Nanobody substitutions against a Bacteroidales DUF3791 domain-containing protein

Target, the DUF3791 domain-containing protein from Bacteroidales: MSEDGKMAMQANKSANVIKAICELYGVSLQEAVDAYYQSDTSELIEDGVADLQCRSDKYLATIIWEEHNEGKRIY

Starting nanobody (numbered sequentially, not by an antibody scheme): QVQLVESGGGLVQAGGSLRLSCAASGAISSLLRITWFRQAPGKEREFVAAVNLYSGSTTYLPSVKGRFTISRDNAKNTVYLQMSSLKPEDTAVYYCGGRPILAPPGSGLYSYWGQGTQVTVSS

A model of the two together, with the target as the first chain:
């Protein structure tokens, strides 16, 4: 895959995961963008760690949203 | 499989210091994050500090920021919590939790837990 094709797939992936956060949790675009880019998970997606970029948008959105709310979750 | 074992807890006077250790063994490369939590009697388990094992980034509960430092020793597969300026409200059982890179959805992110170590801060 060309370097330009790889960058386009990454841009599409991040947008689709952010969209999935909005859809699943009913939050604003700004809130979803913040959750995505502040997450540890998004770094791993973009670097292809453990093939995370190949997981579904819905799965990744769920993990990122759980991470975003980590301090509020009962363990 | 990952195993986590906490140590270093004890009794200390207010204003004192302790260093907790979280020794990790097993499939450690599968972890993204090691996090310290604490739970006082009758209270919910509370996030304290985390270290991202990929980037090295750290995050702290605001009430402990500046007093507690999370760090790691990669050679020993151990994460430390250096606690300083301890207060009676820091009294709790401290747990380390391990977050896998591939966490099950809805799991709360942490699949591995240690047994806990008691920290008691007397006035």
């Amino acid at each position: 895959m060309s370097e330009d094709g790889k960058m386009a797939m990454q841009a599409n992936k991040s947008a689709n995961v952010i969209k999935a956060i909005c859809e699943l949790y009913g939050v604003s675009l700004q809130e979803a963008v913040d959750a995505y880019y502040q997450s540890d998970t998004s770094e791993l997606i973009e670097d292809g760690v453990a093939d995370l970029q190949c997981r579904s948008d819905k799965y990744l959105a769920t993990i990122i949203w759980e991470e975003h709310n980590e301090g509020k979750r009962i363990y | 499989q990952v195993q986590l074992v906490e140590s270093g807890g004890g009794l200390v006077q207010a204003g004192g210091s302790l260093r907790l250790s979280c020794a990790a063994s097993g499939a450690i490369s599968s972890l993204l994050r090691i996090t310290w939590f604490r739970q006082a009697p009758g209270k919910e388990r509370e996030f304290v500090a985390a270290v991202n094992l990929y980037s090295g980034s750290t995050t702290y509960l605001p009430s402990v920021k500046g007093r507690f430092t999370i760090s790691r020793d990669n050679a020993k597969n151990t994460v430390y919590l250096q606690m300083s300026s301890l207060k009676p409200e820091d009294t709790a059982v401290y747990y380390c939790g391990g977050r896998p890179i591939l966490a099950p959805p809805g799991s709360g992110l942490y699949s591995y837990w240690g047994q806990g170590t008691q920290v008691t801060v007397s006035s």

Every structure and binding outcome here was predicted by modeling rather than measured.

1. The first mutant carried p.Gly108Ala in CDR3, where the glycine only grazed target Glu66, Arg73 and Tyr75. It underperformed the starting design in silico, so that design remained the baseline. Ala108 made no lasting contact, while binder Leu102 lost its packing on target Arg55 and binder Pro105 lost target Thr62. The loop may have needed glycine's backbone freedom.

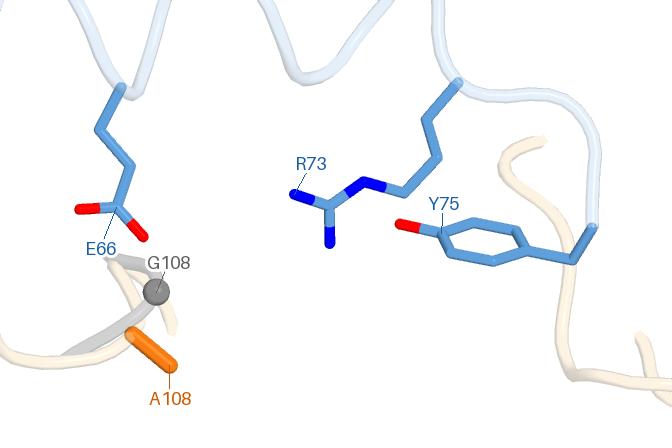
p.Gly108Ala near target Glu66, Arg73 and Tyr75, with the old side chain gray, the new one orange and target residues blue. In every panel, a dashed line is a polar contact in that particular model; the discussion ignores those that don't recur across predictions.

2. In CDR3, p.Ala103Met replaced an alanine whose backbone hydrogen-bonded to target Tyr59. Predicted affinity decreased, and alanine stayed. The backbone bond survived, but binder Leu109 traded target Ile63 and Glu67 for Glu70, and binder Trp113 left target Tyr75. The longer side chain added no contact of its own and probably displaced the loop.

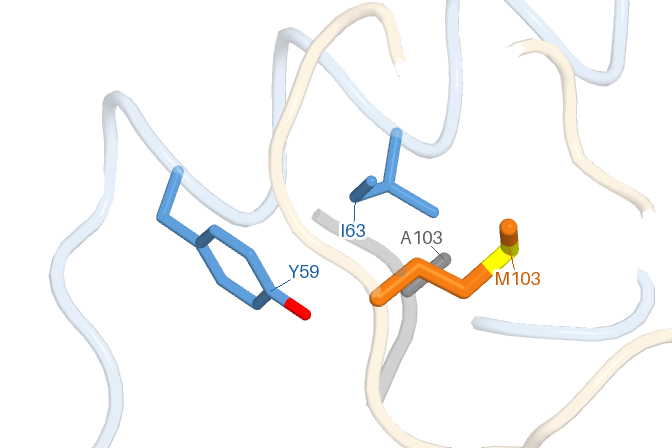
p.Ala103Met beside target Tyr59 and Ile63.

3. This mutant combined p.Tyr54Arg in CDR2 with p.Pro105Tyr in CDR3. Tyr54 had lain against target Glu43, Leu44, Asp47 and Val49, hydrogen-bonding to Asp47, while Pro105 touched target Tyr59 and Thr62. The pair was computed to be unfavorable and was dropped. Arg54 formed a salt bridge with target Asp47 but packed only against Leu44, and Tyr105 kept only target Tyr59. Other CDR3 contacts shifted, and binder Gly106 lost its backbone bond to target Glu66. Either substitution could have been responsible.

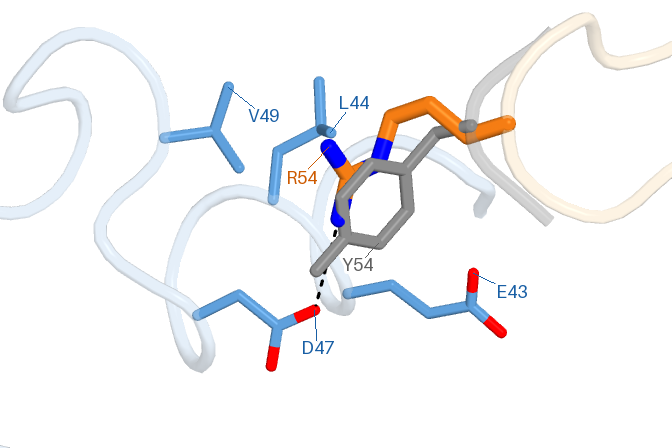
p.Tyr54Arg with target Glu43, Leu44, Asp47 and Val49.

4. Two CDR3 substitutions, p.Ile101Leu and p.Leu109Tyr, came together. Ile101 had contacted target Leu44 and Leu52, and Leu109 target Ile63, Glu66 and Glu67. Predicted affinity decreased sharply, leaving the baseline unchanged. The complex could not be modeled reliably, so no contacts explained the loss or separated the two substitutions.

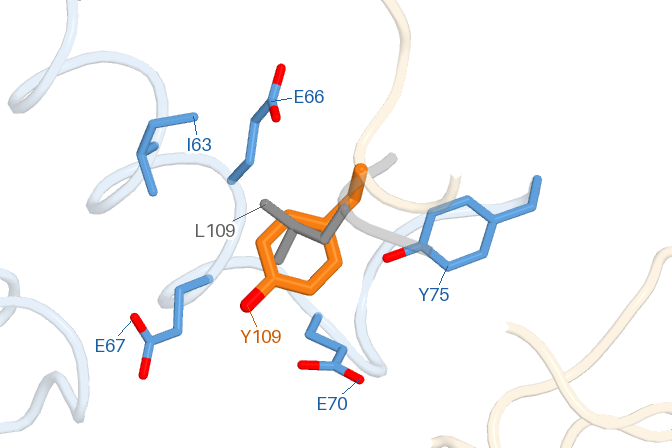
p.Leu109Tyr among target Ile63, Glu66, Glu67, Glu70 and Tyr75.

5. In CDR2, p.Ser55Asn replaced a serine that only brushed target Glu43. The mutant outperformed the baseline in silico and took its place. Asn55 hydrogen-bonded to Glu43, probably because its longer amide side chain reached a carboxylate that the serine hydroxyl could not engage steadily.

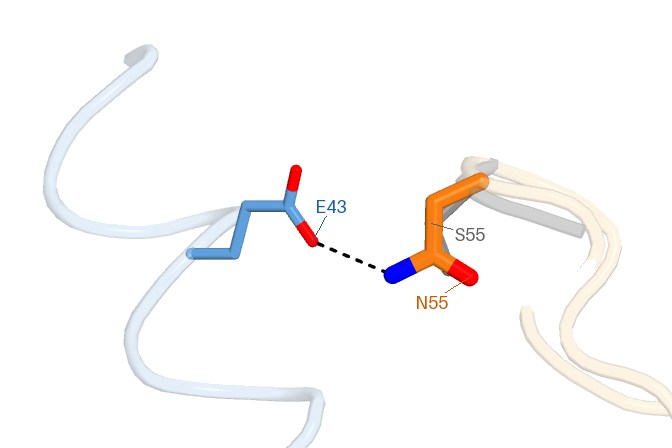
p.Ser55Asn next to target Glu43.

6. In CDR1, p.Leu32Phe changed a leucine resting on target Asp40 and Leu44. It was computed to be strongly unfavorable and was not kept. Phe32 held both contacts, but packing was lost between binder Asn52, Tyr54 and Ile101 and target Asp40, Glu43 and Leu44, respectively. In this sequence background, the ring seemed to fit at its neighbors' expense.

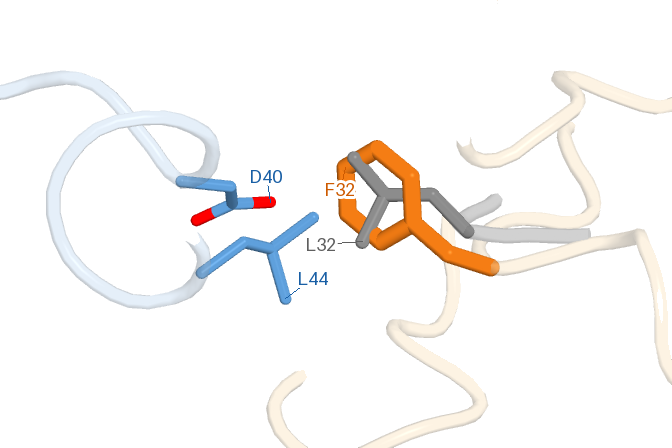
p.Leu32Phe with target Asp40 and Leu44.

7. The substitution p.Arg99Asp reversed the charge of a CDR3 residue that hydrogen-bonded to target Thr41 and formed a salt bridge with target Glu67. Predicted affinity decreased steeply, and arginine was retained. No dependable binding geometry emerged. A short, negative aspartate would be expected to forfeit both interactions and be repelled by this acidic surface.

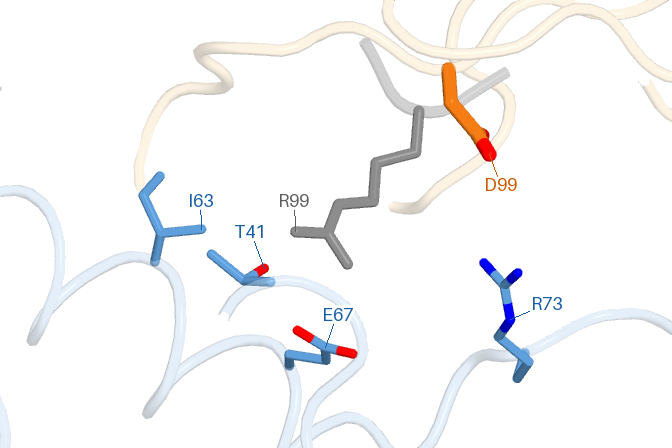
p.Arg99Asp near target Thr41, Ile63, Glu67 and Arg73.

8. In CDR1, p.Arg33His replaced an arginine that, in the current baseline, formed salt bridges with target Asp40, Glu67 and Glu70. Predicted affinity increased, and His33 joined Asn55 in the baseline. Histidine only hydrogen-bonded to target Asp40, while binder Asn52 and Ile101 stopped packing against target Asp40 and Leu44, respectively. These contacts did not explain the gain, though a compact side chain may have been easier to bury than a long, charged one.

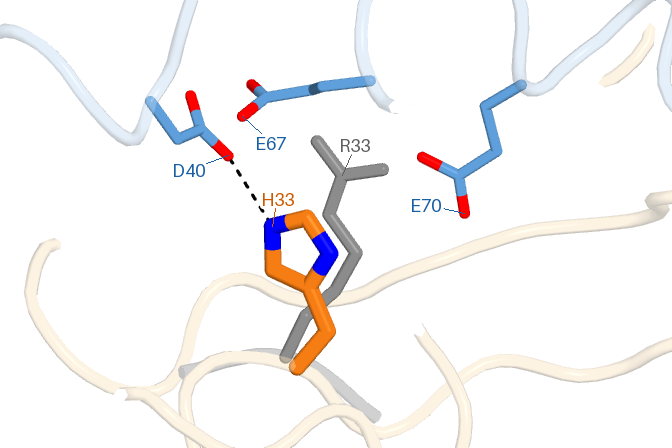
p.Arg33His with target Asp40, Glu67 and Glu70.

9. Next, p.Leu32Tyr in CDR1 accompanied p.Tyr110Phe in CDR3. Leu32 had touched target Leu44, while Tyr110 lay against target Glu70 and Tyr75 and hydrogen-bonded to Glu70. The mutant underperformed badly in silico and was discarded. Its placement on the target was uncertain. Removing the hydroxyl at 110 or burying a new one at 32 could each have been costly.

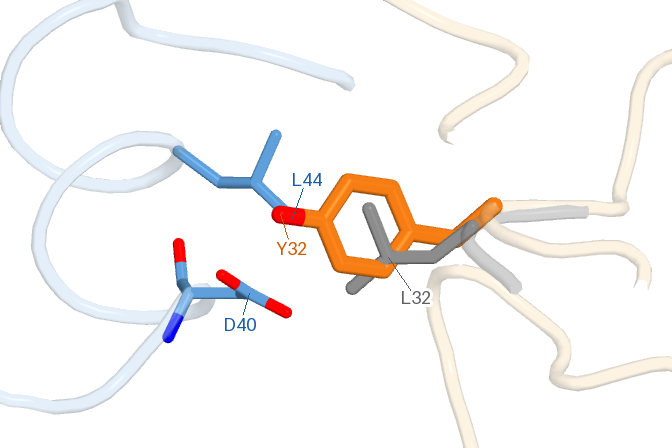
p.Leu32Tyr beside target Asp40 and Leu44.

10. Within CDR1, p.Ser30Thr was paired with p.Leu32Phe. Ser30 had no persistent target contact, and Leu32 touched target Leu44. The combination was computed to be favorable, and both substitutions entered the baseline. Thr30 also lacked a steady partner, but Phe32 spread across target Asp40, Thr41 and Leu44, and binder His33 gained packing on Asp40. Since the same phenylalanine had fared poorly in mutant 6, context evidently mattered. His33, Thr30 or both may have helped accommodate the ring.

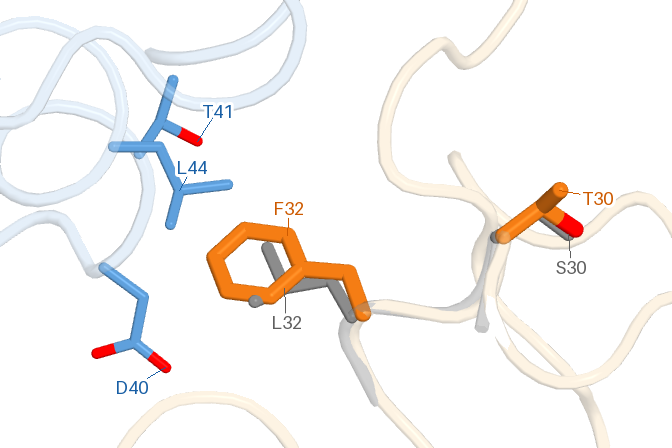
p.Leu32Phe and p.Ser30Thr with target Asp40, Thr41 and Leu44.

11. Here p.Tyr54Arg was made alone, replacing the CDR2 tyrosine that covered target Glu43, Leu44, Asp47 and Val49 and hydrogen-bonded to Asp47. Predicted affinity decreased greatly, so tyrosine stayed. Arg54 again touched target Leu44 and formed a salt bridge with Asp47, while binder Phe32 lost target Thr41. A charge pair apparently could not replace the ring's broad packing.

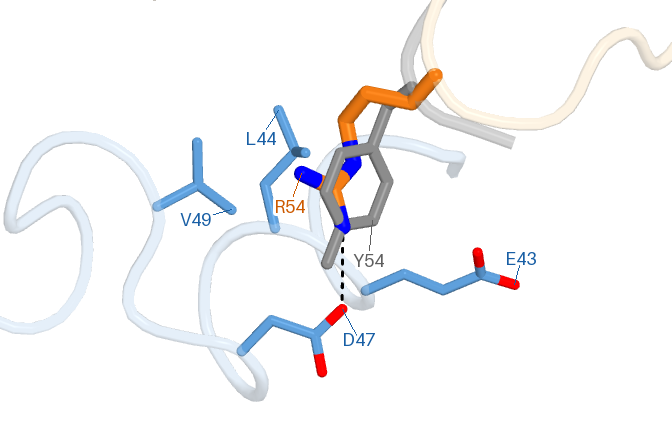
p.Tyr54Arg beside target Glu43, Leu44, Asp47 and Val49.

12. In CDR3, p.Leu109Arg replaced the leucine seated against target Ile63, Glu66 and Glu67. This mutant underperformed by a wide margin in silico, and the baseline stood. Modeling gave no trustworthy complex. Despite the nearby glutamates, the site probably suited a nonpolar group lying against Ile63 and their aliphatic stems.

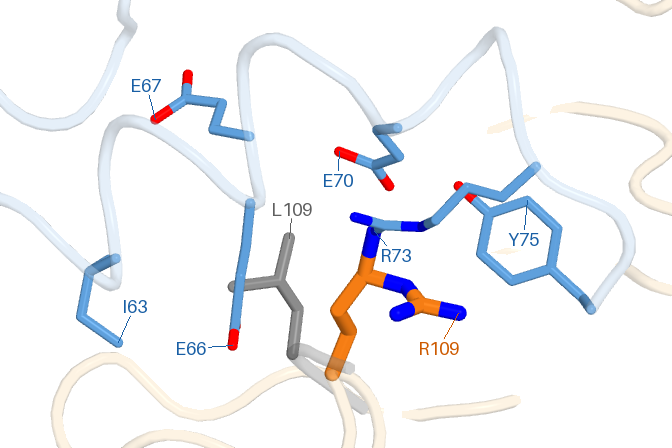
p.Leu109Arg among target Ile63, Glu66, Glu67, Glu70, Arg73 and Tyr75.

13. With p.His33Tyr, tyrosine replaced the CDR1 histidine that both packed against and hydrogen-bonded to target Asp40. The substitution was computed to be highly unfavorable and was dropped. Tyr33 kept the hydrogen bond without the packing, and binder Tyr110 lost its hold on target Glu70. The longer, rigid side chain may have pushed that part of the interface out of alignment.

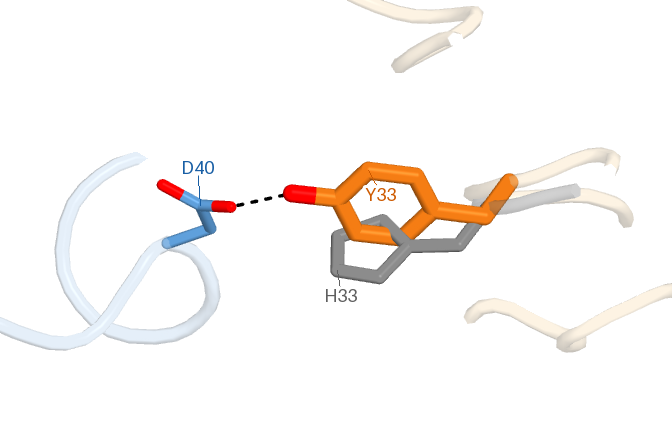
p.His33Tyr next to target Asp40.

14. This mutant joined p.Phe32Leu in CDR1 with p.Leu102Asp in CDR3. Phe32 had contacted target Asp40, Thr41 and Leu44, and Leu102 target Leu52 and Arg55. A large decrease in predicted affinity followed, and neither was kept. The binding mode was unresolved. Leucine had been tolerated at 32 earlier, so a charge beside target Leu52 was the likelier cause, although it was not tested alone.

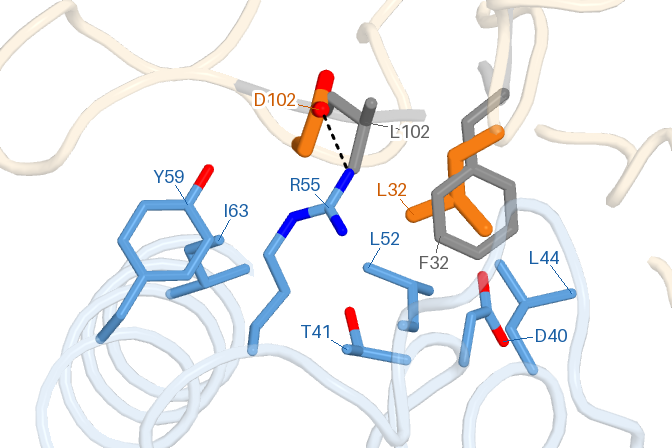
p.Phe32Leu and p.Leu102Asp with target Asp40, Thr41, Leu44, Leu52, Arg55, Tyr59 and Ile63.

15. In another pair, p.Asn55Gly replaced the CDR2 asparagine bonded to target Glu43, and p.Leu102His replaced the CDR3 leucine against target Leu52 and Arg55. The mutant underperformed severely in silico and was set aside. With no reliable model of the complex, the lost amide, a looser CDR2 and a more polar residue at 102 all remained possible causes.

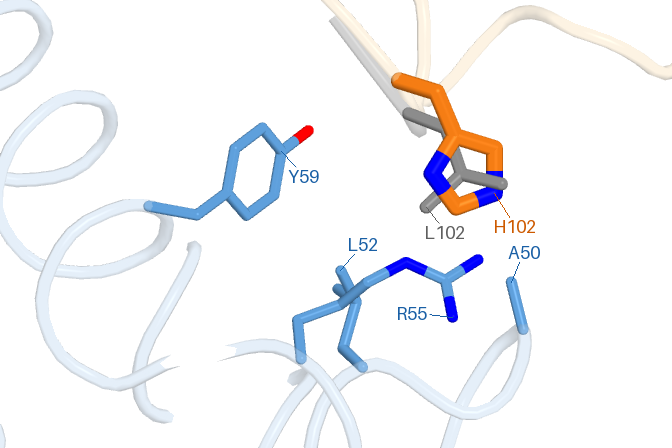
p.Leu102His near target Ala50, Leu52, Arg55 and Tyr59.

16. The substitution p.Leu109Phe put an aromatic ring where the CDR3 leucine met target Ile63, Glu66 and Glu67. Predicted affinity decreased sharply, and leucine was retained. Phe109 touched target Glu66, Glu67 and Glu70 but not Ile63. Binder Gly108 lost its backbone bond to target Glu66, and binder Tyr110 lost both its bond and its packing with target Glu70. Shape seemed to matter here as well as hydrophobicity.

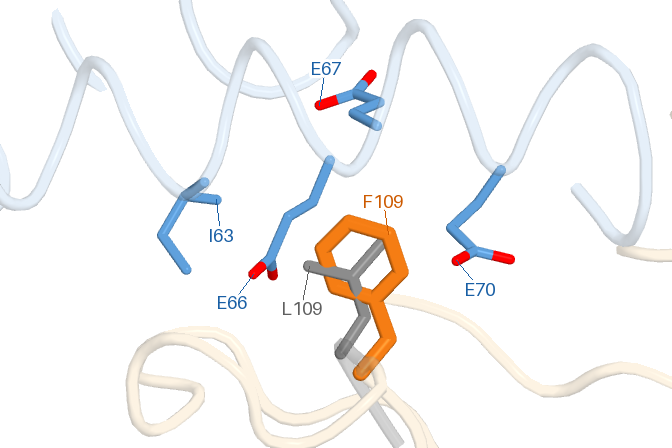
p.Leu109Phe with target Ile63, Glu66, Glu67 and Glu70.

The best design was mutant 10, which carried p.Ser30Thr, p.Leu32Phe, p.Arg33His and p.Ser55Asn. It far outperformed the starting nanobody in silico, and its interface was modeled with confidence.

Its sequence: QVQLVESGGGLVQAGGSLRLSCAASGAISTLFHITWFRQAPGKEREFVAAVNLYNGSTTYLPSVKGRFTISRDNAKNTVYLQMSSLKPEDTAVYYCGGRPILAPPGSGLYSYWGQGTQVTVSS

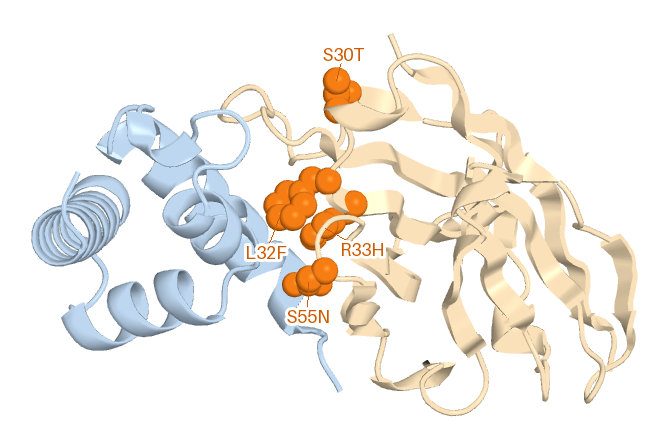
The whole final complex, with the target pale blue, the binder pale orange and side chains that differ from the start as orange spheres.

Overall, the predictions favored a binder that met this target's acidic helices with hydrogen bond donors and closely fitted packing. In CDR1, that meant histidine at 33 against target Asp40, and phenylalanine at 32 over target Asp40, Thr41 and Leu44, the latter favored only alongside Thr30 and His33. In CDR2, it meant tyrosine at 54 for broad packing and a bond to target Asp47, plus asparagine at 55 to reach target Glu43.

In CDR3, the models favored arginine at 99 for target Thr41 and Glu67, leucine at 109 against target Ile63, and small residues at 103 and 108, in a stretch whose backbone bonded to target Tyr59 and Glu66. Nonpolar Ile101, Leu102 and Pro105 also carried the binder's interface, as did Tyr110 with its bond to target Glu70, though these were changed only in double mutants.

The predictions argued against adding arginine at 54 or 109 simply because acids lay nearby, placing an acid at 99 or probably 102, and putting tyrosine at 33 or an aromatic ring at 109. Several unfavorable substitutions kept their own contacts while disturbing others, so each needed judging across the whole modeled interface.